The target was an HTH marR-type domain-containing protein from Nocardiopsis.

Target sequence: MAGRSSRYWLQHLDRLIDGGFDRMLEGRGLTRRHWQIVHSLNQEPLSVQDLETRVAPFLADDVSDLAPDIDELRERGWVVSRTDGRLALTDKGESVHDELWQEVQDHRARVTQDISAEEYQATVDVLSRMAGNEERR

Starting minibinder: DMYLFKMIKFLRKIESNPKIFARKFPDEKDRKEFGKILEKFENAKTEKEVDDALKELKELFEKNGIDAEKYFEFYFSQELL

In silico complex, binder last:
Amino acid sequence: MAGRSSRYWLQHLDRLIDGGFDRMLEGRGLTRRHWQIVHSLNQEPLSVQDLETRVAPFLADDVSDLAPDIDELRERGWVVSRTDGRLALTDKGESVHDELWQEVQDHRARVTQDISAEEYQATVDVLSRMAGNEERR
Amino acid sequence: DMYLFKMIKFLRKIESNPKIFARKFPDEKDRKEFGKILEKFENAKTEKEVDDALKELKELFEKNGIDAEKYFEFYFSQELL
């Protein structure tokens, strides 16, 4: 712990945060794509095309095709097609969303446990300034 | 201005998926305008220049049926900390 660089801690924390959330999803039989679809539809009903557009920045090198993931969520009873053709969450889907969103908030709270808001904001500010210095080169 | 770097990264990810980019911005003039707005963010030196670029981006998104606030909220909601 002592003597390790800031680069080590940045990489290690990043892996721990992502890994923790992914394991929570896997324990529920879910993927990041399932979460992304569910959160998008919680914001508003969306056509399949609009949903694909919203999720697109998180699709690595794949062409966007969310149909299998959408079909799985339909089979679970969480997603339904409305008469206007837009996808929406069912009441069960909204309940699942709220549970997952609470898990996100709980995860964030655990990571910052015993860290003041001032310490957190100062950390973000310092990291932001370091990134800015490098980008201006 | 606190999220300018994240904004630029986000816009580049949209532009880098040519199938989705062309589908959501079917008018070539709008795709060209998207590129010009991205350049304005990349070159912005003042808060006014950032604010002007944000206004243009929001107008372009709304023209193409995109709620900019929901897009950005979704993008940032995927940041786990």

All structures and outcomes here are computed predictions, with no experimental check.

The first variant, F10N, replaced a phenylalanine in binder helix 1 that had no consistent target contact. It was predicted to improve binding and became the working design. N10 rested against target P57, although binder I20, K24 and E73 lost contacts. A small polar side chain may have fitted beside this target loop more easily than a bulky ring.

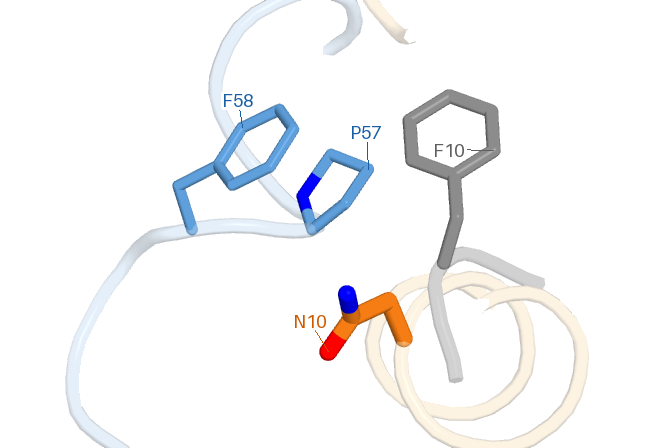
F10N near target P57 and F58, with the old binder overlaid on the new pose, the old side chain gray, the new one orange and target residues blue. In every panel, a dashed line is a polar contact in that particular model; some don't hold up in repeat predictions, and the text doesn't count them.

F5L changed a helix 1 residue that only grazed target E135. This replacement was predicted to weaken binding and was dropped. Leucine packed against E135, and binder K24 regained target T53, so the contacts did not explain the setback.

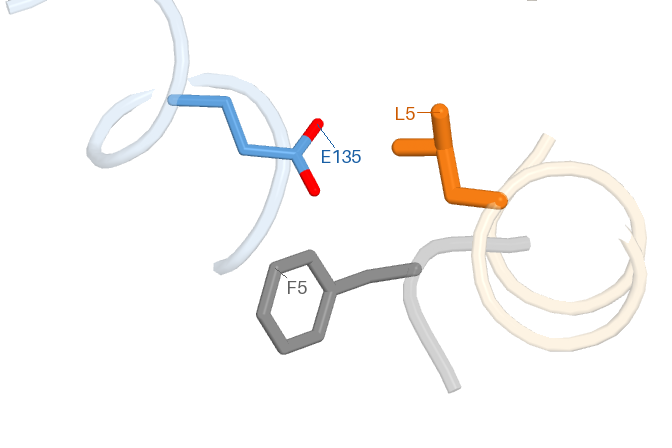
F5L beside target E135.

Binder M2, also in helix 1, lay against target L127. M2L was predicted to be tolerated, with no clear gain, so methionine stayed. Leucine kept the same contact, suggesting that either hydrophobic side chain could serve.

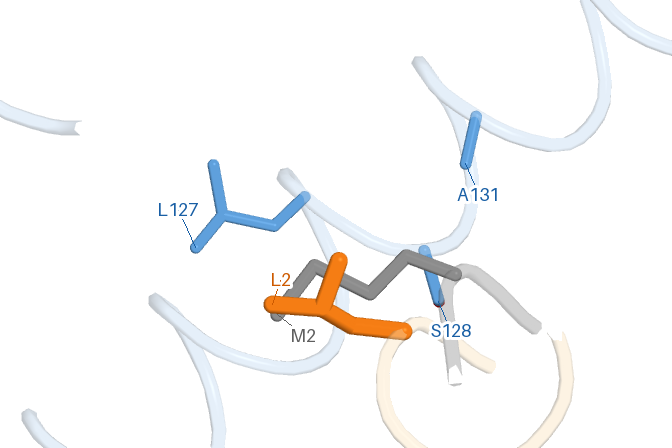
M2L with target L127, S128 and A131.

M2L+K70A+L81V added two replacements to that one. Binder K70 in helix 5 had touched target Q43 and E44, with a backbone hydrogen bond to Q43, while L81 in the tail had nestled against target I17, V111 and Y120. The combination was predicted to be severely damaging and was rejected. The binder could not be placed reliably. Since M2L alone was neutral, suspicion fell on the other two; perhaps valine was too short for the hydrophobic patch.

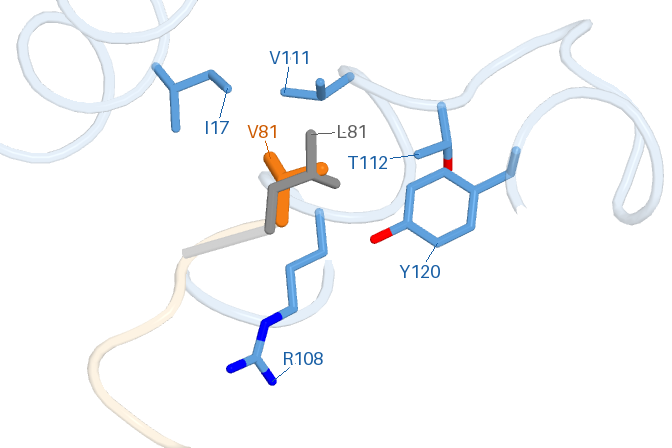
L81V among target I17, V111 and Y120.

K13G removed a helix 1 side chain that leaned on target P57. It was predicted to impair binding greatly, and lysine was retained. No trustworthy bound arrangement emerged. Glycine offers no side chain for packing and tends to destabilize helices, and either effect could have mattered.

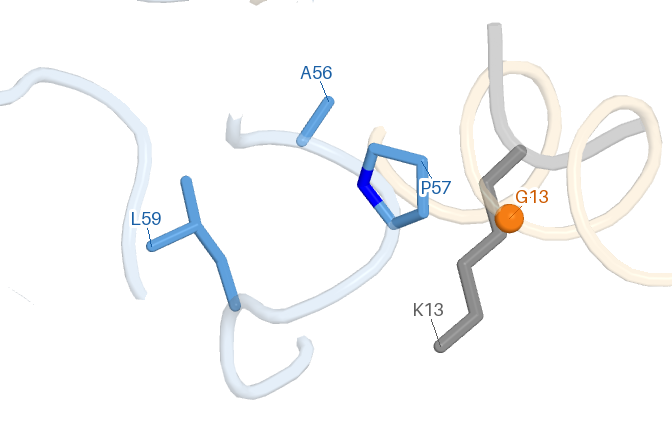
K13G near target A56, P57 and L59.

In the binder's tail, L80W enlarged a leucine that contacted target I17, F21 and H107. The variant was predicted to weaken binding and was set aside. Tryptophan kept I17 but otherwise shifted to target R108, V111 and Y120. Meanwhile, binder L81 lost target Y120, binder S77 lost target W101, and the backbone hydrogen bond from binder E79 to target R108 disappeared. The large ring probably crowded its neighbors out of place.

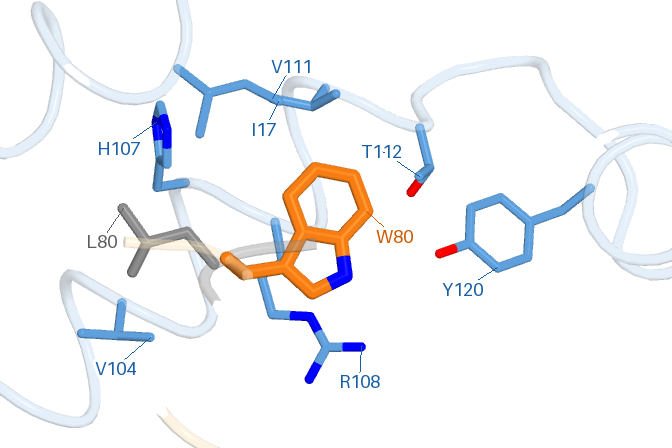
L80W with target I17, H107, R108, V111 and Y120.

M2D put a negative charge where the binder's methionine met target L127. Predicted to be damaging, it was not kept. Aspartate merely brushed target S128, and was presumably too short and polar to cover a hydrophobic surface as methionine and leucine had.

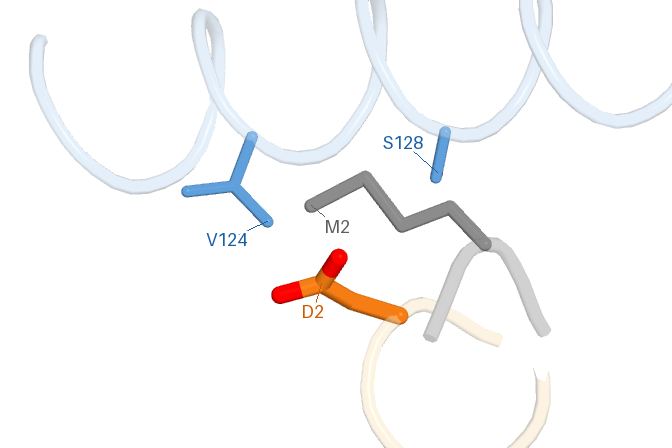
M2D near target V124 and S128, with the old binder overlaid on the new pose.

Next came D1E+K70N+F76M. Binder D1 had rested on target S128, K70 had engaged target Q43 and E44, and F76 in helix 5 had skimmed target R108. Together the replacements were predicted to weaken binding sharply, and none was adopted. E1 hardly reached S128, but N70 kept the Q43 contacts and hydrogen-bonded to E44, the M76 backbone bonded to R108, and binder M2 gained target V124. These contacts offered no clear reason for so large a drop.

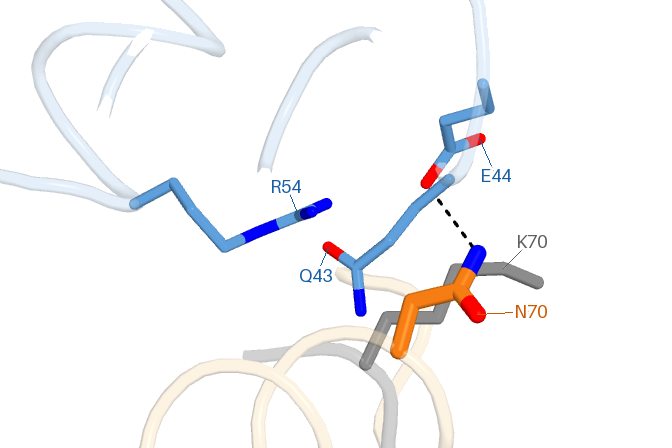
K70N with target Q43, E44 and R54.

Y71H altered a helix 5 tyrosine that lay across target T53 and R54. It was predicted to impair binding, so tyrosine stayed. Histidine held only R54, and binder F74 lost target S40, although binder M2, I20 and K24 gained packing. Histidine may have given up contact area without supplying a hydrogen bond in return.

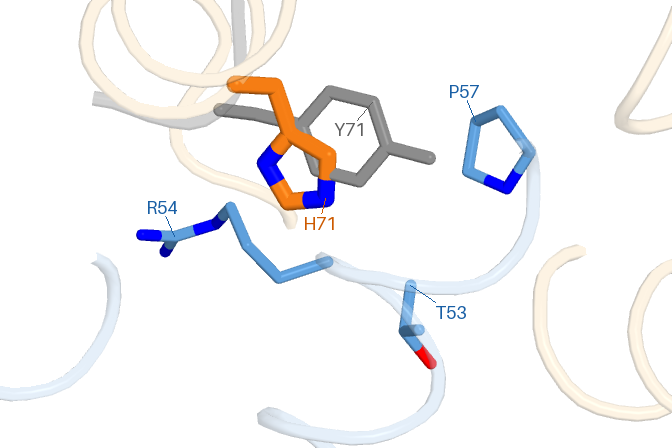
Y71H beside target T53, R54 and P57.

D1P+N10Y+K13E changed the binder's first residue, which touched target S128, and two helix 1 residues that touched target P57. This variant was predicted to be damaging and was discarded. P1 made no lasting contact, Y10 still met P57, and E13 scarcely did, while binder I20, K24 and E73 recovered their original contacts. Looser packing at position 13 or the return of a ring at position 10 could have contributed, but neither was isolated.

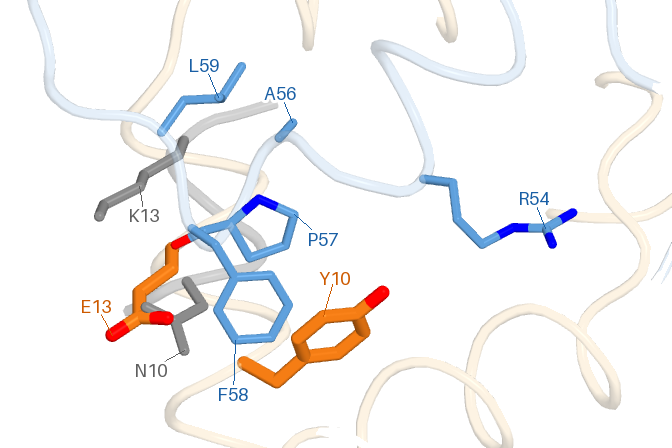
N10Y+K13E around target A56, P57 and F58.

K24M+K70A removed two binder lysines: K24 in helix 2, salt-bridged to target D50, and K70, beside target Q43 and E44. The pair was predicted to strengthen binding and joined F10N in the working design. M24 packed against target T53, and A70 kept the backbone hydrogen bond to Q43, which needs no long side chain. Binder I20 and Y71 gained target A56 and P57, respectively, while some other contacts lapsed, including binder K13 on P57. Hydrophobic packing may have outweighed the salt bridge, though the credit belonged to the pair. The result also made L81V the likelier culprit in M2L+K70A+L81V.

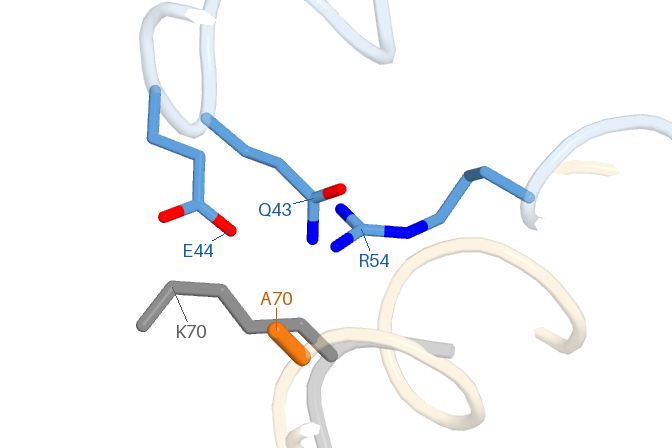
K70A with target Q43, E44 and R54.

Before D1E+Y71G+L81R, binder D1 lightly touched target V124 and S128. Y71 lay against target T53, R54 and P57 and hydrogen-bonded to the T53 backbone, and L81 covered target I17, V111 and Y120. The variant was predicted to impair binding severely, leaving the working design unchanged. Its position on the target was uncertain. A glycine within helix 5 and a charge at a hydrophobic patch were both plausible causes.

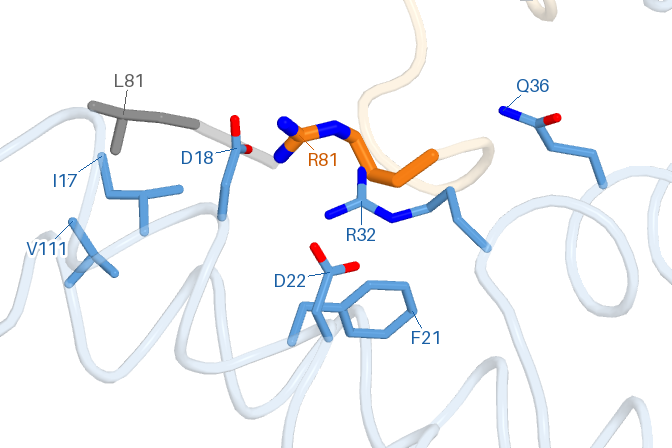
L81R overlaid on the earlier design's pose, near target I17, D18, F21 and V111.

E42K+D67N+Y71Q replaced that same tyrosine along with two binder acids: E42 in helix 3, at the edge of target E135, and D67 in a loop close to the likewise negative target E44. The set was predicted to be advantageous, and all three entered the working design. N67 hydrogen-bonded to E44, Q71 packed against target R54 and bonded to its backbone, and K42 remained peripheral. Binder R12 gained a salt bridge to E135, F5 reached target A131, and M2 moved from target L127 to V124, while binder I20 and F74 lost some packing. Reduced charge repulsion and new hydrogen bonds probably helped, but their shares could not be separated.

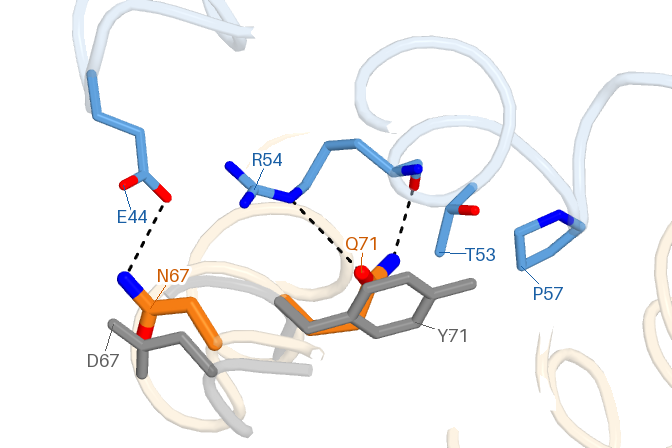
D67N+Y71Q with target E44, T53, R54 and P57.

F5Y added a hydroxyl to the binder ring now resting on target A131. It was predicted to leave binding essentially unchanged and was not carried forward. Tyrosine kept that contact, and binder Q71 gained a hydrogen bond to the target T53 backbone. Given the F5L result, the aromatic ring seemed to be the useful feature.

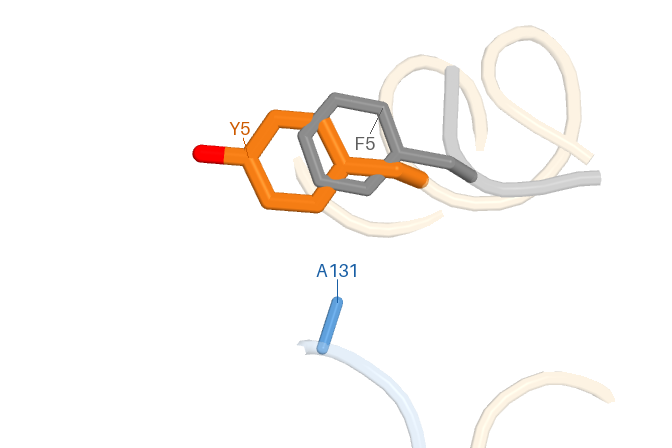
F5Y beside target A131.

In K13G+E79Q, the binder's lysine had again been lying against target P57, and its tail glutamate had bonded through the backbone to target R108. The pair was predicted to weaken binding and was rejected. Q79 preserved that bond, whereas G13 only grazed target A56 and P57. Binder F5 and K42 gained packing on target L127 and E135, respectively. Glycine was the likelier cause, considering its earlier effect alone.

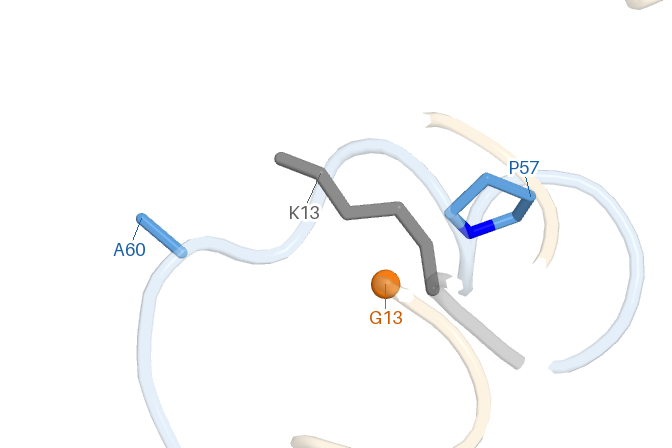
K13G near target P57 and A60.

K32E reversed a charge in binder helix 3 that had no persistent target partner. The replacement was predicted to be tolerated without benefit, so lysine remained. Glutamate found no partner either, probably because the position lay away from the interface.

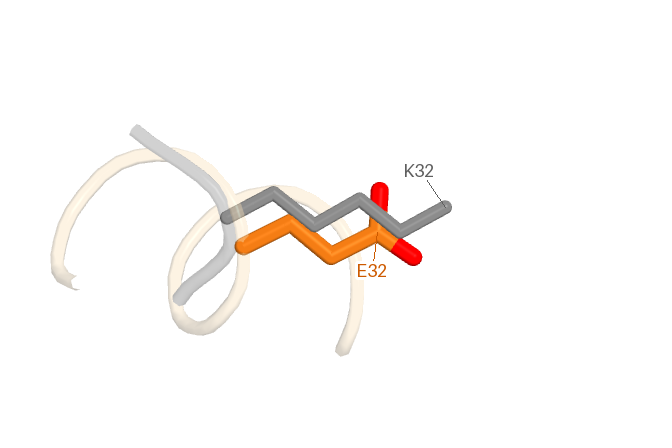
K32E, with no target residue close enough to draw.

The best design overall carried F10N+K24M+E42K+D67N+K70A+Y71Q, which together were predicted to improve binding greatly over the start.

Final minibinder: DMYLFKMIKNLRKIESNPKIFARMFPDEKDRKEFGKILEKFKNAKTEKEVDDALKELKELFEKNGINAEAQFEFYFSQELL

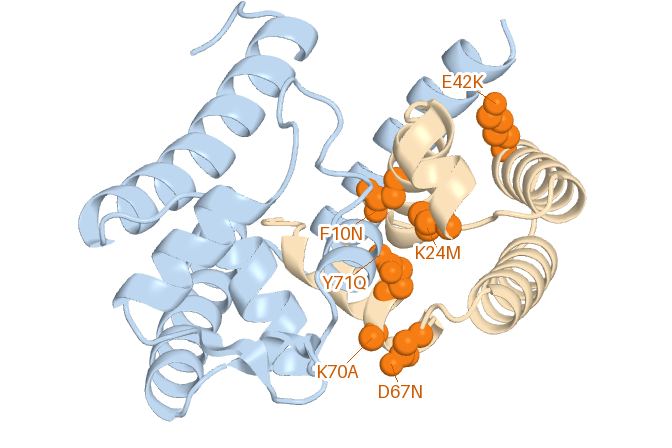
The final complex, with the target pale blue, the binder pale orange and side chains that differ from the start as orange spheres.

The predictions favored an interface built on binder helix 5 and its tail. Leucines at 80 and 81 suited the largely hydrophobic patch of target I17, F21, H107, V111 and Y120. Binder F74 packed among target Q36, H39, R54, V55 and F58, while binder S77 and Q78 hydrogen-bonded to target H39 and Q36, though these three binder positions were never varied. In helix 1, the preference was for a hydrophobic residue at 2, an aromatic at 5, and a small polar residue at 10 with lysine at 13 beside target P57.

As groups, the predictions also favored methionine at binder 24 with alanine at 70, and neutral amides at 67 and 71 with lysine at 42. They argued against glycine at 13, aspartate at 2, leucine at 5, histidine at 71 and tryptophan at 80. Less directly, they disfavored shortening or charging binder L81, or leaving an acid next to target E44.